# Mutating a minibinder against a Psychromonas molybdopterin-binding oxidoreductase

The target is a molybdopterin-binding oxidoreductase from Psychromonas, possibly just one domain of it.

Target sequence: MLVKRSIKISFLMLYVVLSSCLQASQKALLNISSTSQSVNQEFSLKQLQQLPQQKITAQLPWCNEVNTYEGPLLEDVFKLAGIQGRWLTFTGLDNYQISFDYKSIKEYKPILALQRDGELLSIRTKGPLLLVLPIDQYSELNTPLYHDYMVWQLIKIGVEDVKGSL

Starting binder sequence: MKQEYLDAFYNGANLALEYEPELTEDQLREIFIDKGLARAKDEGYESEEALIEDLNKGFDEYMKELNQ

Every structure and every verdict on binding here comes from a computed prediction, and none from a measurement.

1. What does K35H, in the binder's second helix, do to the starting design? It is predicted to be very helpful. K35 lies against target D94, forms a salt bridge with it and hydrogen-bonds to target Q153. Histidine keeps the packing and the hydrogen bond but gives up the salt bridge, so the contacts alone do not explain the gain. A compact ring may suit the site better than a flexible, charged chain. This mutant becomes the reference, the best design so far, on which later mutants are built and against which they are judged.

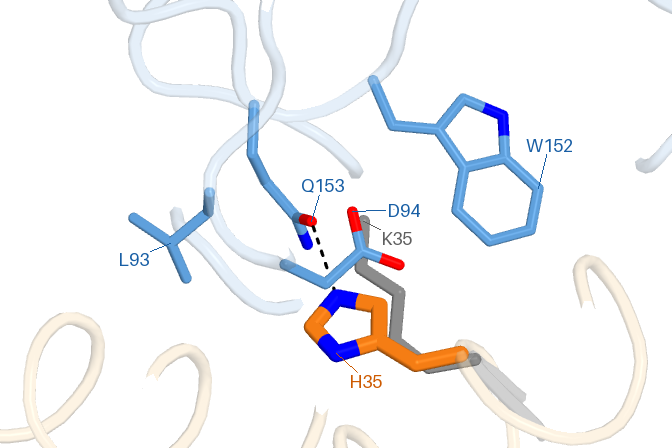
K35H beside target L93, D94, W152 and Q153, with the old side chain in gray, the new one in orange and target residues in blue. The close-ups each come from a single predicted structure, whose polar contacts are dashed; some don't hold up in repeat predictions, and the text doesn't count them.

2. How does the binder fare with Y19F in the first helix and E30F in the second? The pair is predicted to be harmful. F19 retains the tyrosine's contacts with target L93, I123, P128 and I155 and also reaches K27 and L29, while the backbone of binder E18 gains a hydrogen bond to target K27. F30, however, loses the glutamate's salt bridge to target R124 and finds no lasting partner. That loss is a plausible cause, though neither mutation is tested alone.

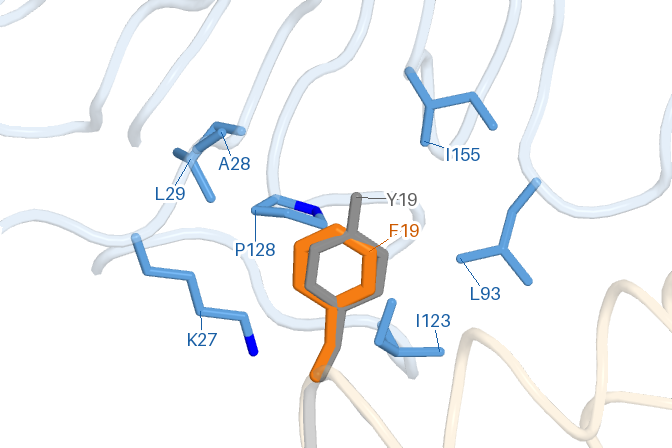
Y19F with target K27, L29, L93, I123, P128 and I155.

3. What follows from A38K, in the second helix? The prediction is that it is harmless, with no real gain. Alanine touches target W152, and lysine keeps that contact while extending to Y96. Binder R39 also picks up a hydrogen bond to the backbone of target D94. There seems to be room for a long, flexible side chain, but more contacts need not make a better design. The reference keeps A38.

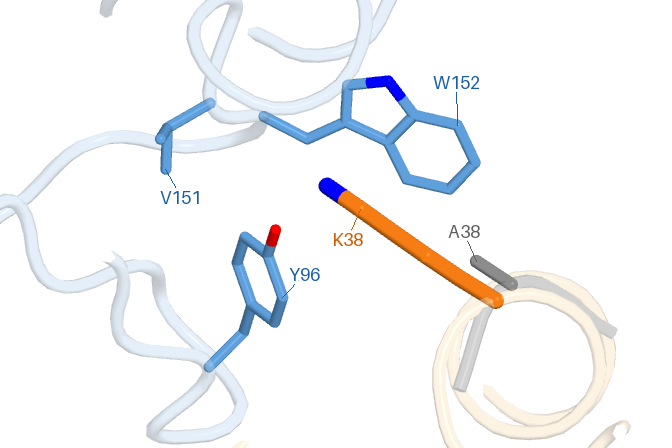
A38K near target Y96, V151 and W152.

4. Do A16S and Y19K, both in the first helix, make a difference? Together they are predicted to be harmless, leaving the design about level with the reference. Serine, like alanine, only grazes target L93 and I123. K19 still rests on those residues but loses the tyrosine's reach to P128 and I155. The hydrocarbon stem of lysine may substitute for part of the ring, suggesting that position 19 need not be aromatic. Neither mutation is kept.

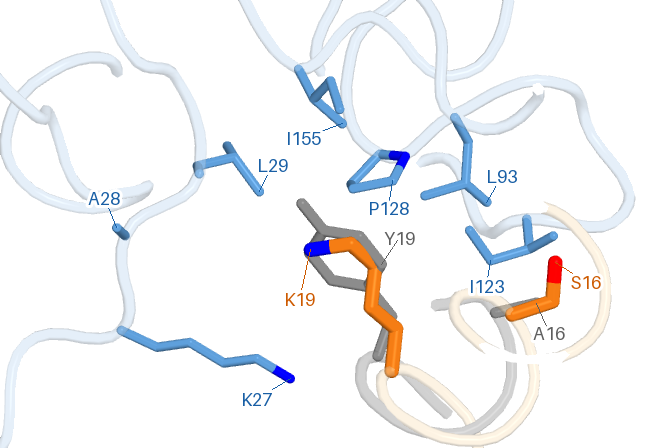
Y19K and A16S with target residues including L93, I123, P128 and I155.

5. What happens when E20Y, in the loop between the helices, is combined with H35K? This mutant is predicted to be severely harmful. In the reference, E20 lies against target S122 and I123 and hydrogen-bonds to the I123 backbone, while H35 engages D94 and Q153. The mutant has no reliably modelled placement, so its contacts cannot be read. Restoring K35 undoes the earlier gain, but the share due to Y20 cannot be judged from this pair.

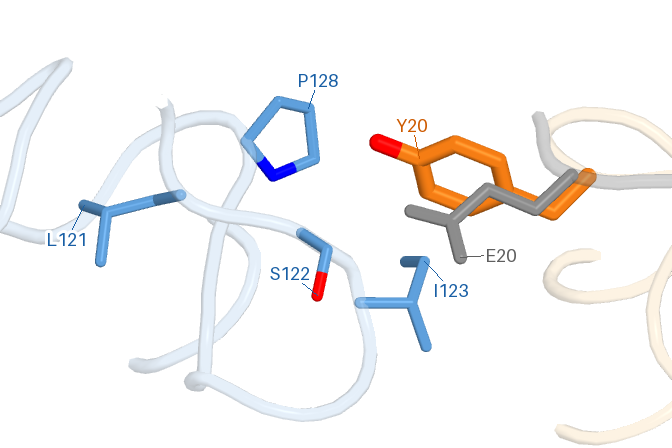
The E20Y site with target L121, S122, I123 and P128.

6. How does L15F, in the first helix, compare with the reference? It is predicted to be harmful. Leucine sits against target L93, and phenylalanine touches both L93 and I155. Binder H35 gains a hydrogen bond to target D94 as well. These additions do not account for the decline, although the rigid ring may fit this hydrophobic spot less comfortably than leucine does. L15 stays.

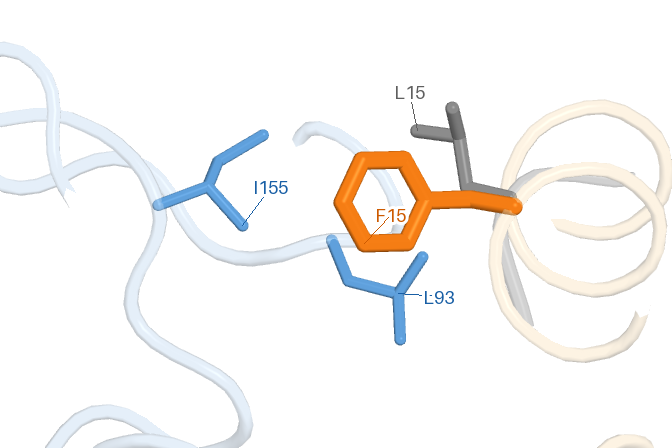
L15F beside target L93 and I155.

7. What does A16S do by itself? The mutation is predicted to be harmless and brings no advantage. Both side chains make only glancing contact with target L93 and I123, so a small residue with a hydroxyl appears to fit as well as alanine. This also suggests that serine was not hiding a large effect of Y19K in mutant 4. The reference is unchanged.

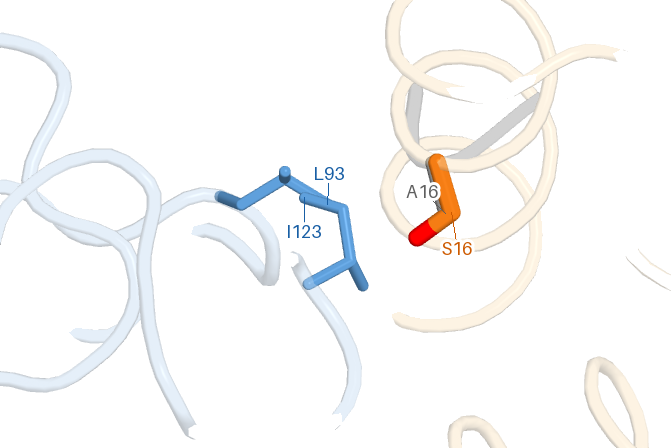
A16S next to target L93 and I123.

8. Where do Y19N and E20Q, at the junction of the first helix and the loop, leave the design? They are predicted to be very harmful. N19 touches only target I123, giving up L93, P128 and I155. Q20 preserves the contact with I123 and the hydrogen bond to its backbone, but no longer meets S122. Short, polar asparagine probably covers the hydrophobic patch less well than tyrosine or lysine, though the loss of the glutamate could matter as much.

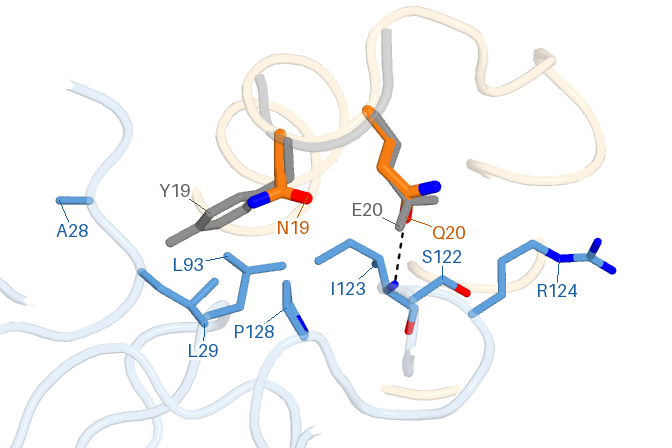
Y19N and E20Q with target residues including L93, S122, I123 and P128.

9. What is the effect of A38L with R39F, side by side in the second helix? The predicted effect is severely harmful. In the reference, A38 touches target W152, and R39 lies along Y96 while forming a salt bridge to D94. The mutant cannot be placed on the target with confidence. Phenylalanine cannot supply that salt bridge, and since position 38 accepts lysine, R39F is the likelier cause. Branched leucine might still fit badly where lysine can bend away.

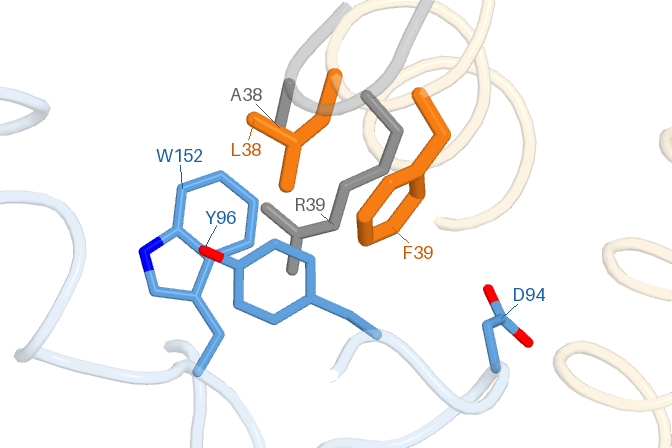
R39F and A38L with target D94, Y96 and W152.

10. How does E20Y fare with H35 left in place? On its own, it is predicted to be very harmful. Tyrosine contacts target K27, L93, I123 and P128, but the glutamate's S122 contact and hydrogen bond to the I123 backbone disappear. Binder A16 settles against target L93, and the backbone of binder Y19 bonds to target K27. Meanwhile Y19 leaves target I123, and binder L23 and Q27 leave target R124. The new contacts seem a poor exchange for the hold on the target's S122–R124 loop.

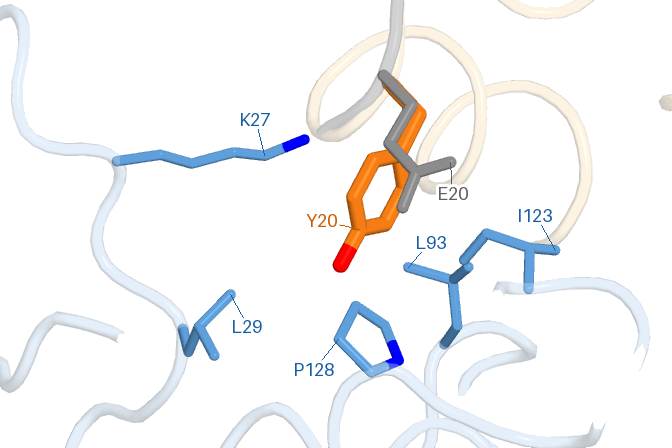
E20Y with target K27, L29, L93, I123 and P128, the old binder being overlaid on the new pose.

11. What comes of pairing P21D in the loop with R39H in the second helix? This combination is predicted to be severely harmful, and it yields no dependable model of the complex. Histidine is shorter than arginine and mostly uncharged, so it is unlikely to preserve the salt bridge to target D94. P21 has no consistent target contact in the reference, but its rigid ring may shape the loop next to E20. Either mutation could be responsible.

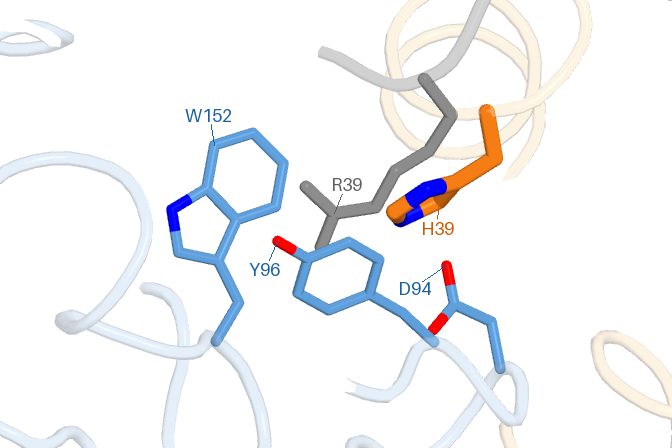
The R39H site with target D94, Y96 and W152.

12. What about L23F, also in the binder's loop? The models predict it to be very harmful. Leucine rests against target R124, while phenylalanine touches both R124 and I123. The binder shifts on the target, however, and E20 loses contact with target S122. The larger ring probably fits only by displacing its surroundings, so L23 is retained.

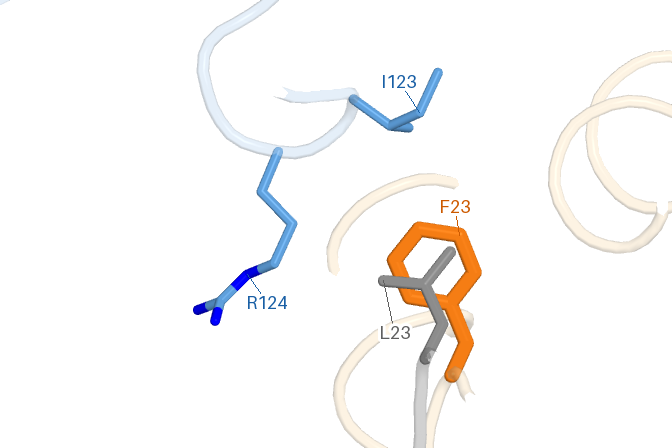
L23F beside target I123 and R124.

13. How does the design respond to I31Q, in the second helix? A strongly harmful effect is predicted. Isoleucine nestles against target I123 and R124, whereas glutamine leaves both and hydrogen-bonds to target Q153. A branched hydrophobic side chain suits I123 and the hydrocarbon stem of R124, and the new polar contact apparently cannot replace that packing.

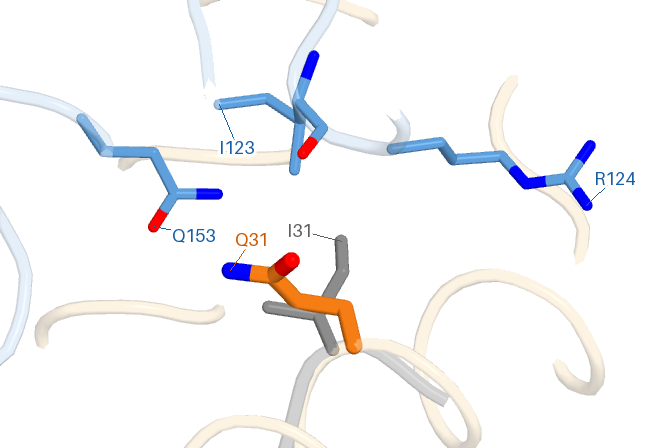
I31Q with target I123, R124 and Q153.

14. Does E20D, which shortens the loop residue but keeps its charge, change the outcome? Yes, it is predicted to be very harmful. Glutamate touches target S122 and I123 and bonds to the I123 backbone, but aspartate holds no stable contact with the target. Negative charge alone therefore seems insufficient. Together with E20Y, this points to a need for an acceptor of suitable length and shape to meet the target backbone.

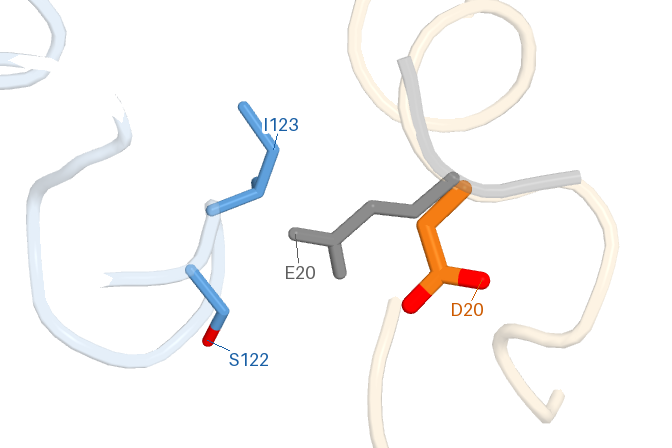
E20D near target S122 and I123.

15. What results from A16H in the first helix together with E20Q? The two are predicted to be severely harmful, and the binder's position on the target becomes uncertain. A16 only brushes target L93 and I123 in the reference, but there may be too little space for a histidine ring. Q20 also removes the charge from the residue that meets target S122 and I123. Since E20Q appears here and in mutant 8 only alongside another mutation, its own effect remains unresolved.

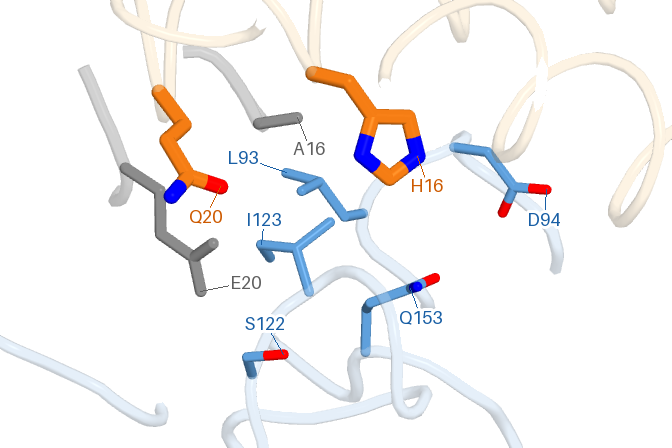
A16H and E20Q with target L93, D94, S122, I123 and Q153.

16. How do N11H and A16L, both in the first helix, turn out? They are predicted to be very harmful. H11 loses the asparagine's faint contact with target L93, while L16 presses more fully against L93 and I123 than alanine does. Binder H35 gains a hydrogen bond to target D94. However, E20 loses both target S122 and its bond to the I123 backbone, and binder L23 parts from target R124. Bulk at position 16 may wedge the binder's loop away, which would fit the tolerance of serine, though N11H could contribute.

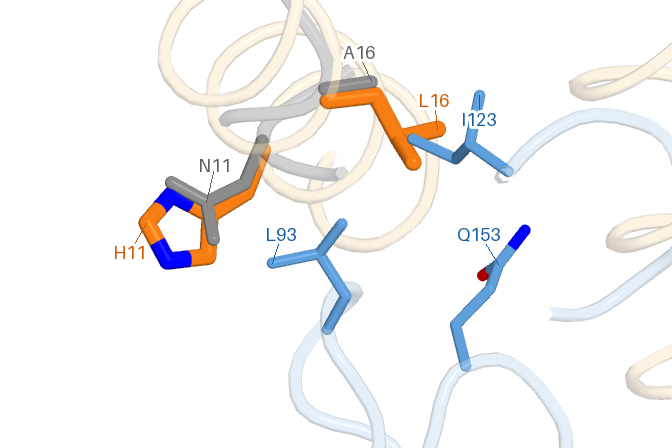
A16L and N11H with target L93, I123 and Q153, the old binder being overlaid on the new pose.

17. What do A8R in the first helix and H35W in the second do together? They are predicted to be very helpful. A8 scarcely reaches target D94 and N95, but arginine forms a salt bridge with D94, hydrogen-bonds to its backbone and lies against N95. W35 keeps the histidine's D94 contact and hydrogen bond to target Q153, and its broader ring also meets L93 and W152. Binder F9 now touches D94 too. Charge pairing and fuller packing could both contribute, and neither mutation can be credited alone. Both are carried into the new reference.

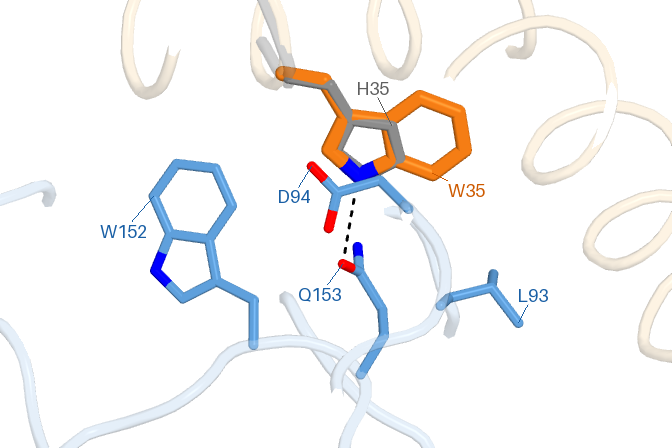
H35W with target L93, D94, W152 and Q153.

18. What happens with E18F in the first helix and E20T in the loop? The mutant is predicted to be harmful. E18 has only a marginal contact with target K27, whereas F18 hydrogen-bonds to it through the backbone, an interaction that does not directly use the ring. T20 merely skims target I123, without the glutamate's S122 contact or bond to the I123 backbone, and binder Y19 loses target P128. Threonine is probably too short, like aspartate, although E18F may share the responsibility. Neither is kept.

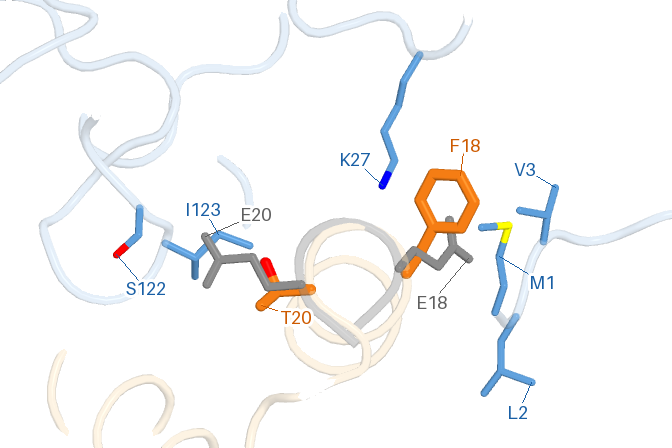
E20T and E18F with target residues including K27, S122 and I123.

The best design overall is mutant 17, which differs from the start by A8R and K35W. It has a confidently modelled interface and is predicted to bind far better than the starting design.

Final binder sequence: MKQEYLDRFYNGANLALEYEPELTEDQLREIFIDWGLARAKDEGYESEEALIEDLNKGFDEYMKELNQ

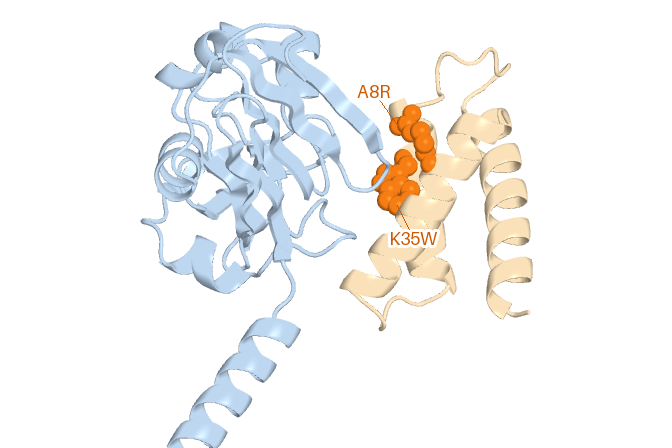
The whole final complex, with the target in pale blue, the binder in pale orange and the side chains that differ from the start as orange spheres.

The predictions favor a binder that holds the target's S122–R124 loop and the region around D94 at once. At that loop, they favor glutamate at binder position 20 to reach the I123 backbone, leucine at 23 against R124, and hydrophobic isoleucine at 31 against I123 and R124. Binder E30 and D34 complement target R124 and K126, though neither is tested alone.

Around target D94, the favored arrangement has arginines at binder positions 8 and 39 and, at 35, a ring that can hydrogen-bond to Q153. Histidine is preferred there over lysine, and tryptophan paired with R8 does better still. Near target L93, the predictions favor leucine at 15, a small residue at 16, and a side chain at 19 with substantial nonpolar surface, such as tyrosine or lysine. Position 38, beside target W152, accepts alanine or lysine.

The changes to avoid are shorter or aromatic residues at 20, phenylalanine at 15 or 23, and polar glutamine at 31. Bulk at 16, asparagine at 19 and removal of E30 or R39 also look unfavorable, on the weaker evidence of paired mutations. Added contacts tend to count for little in these predictions when they cost the binder its hold on target S122, I123 and R124.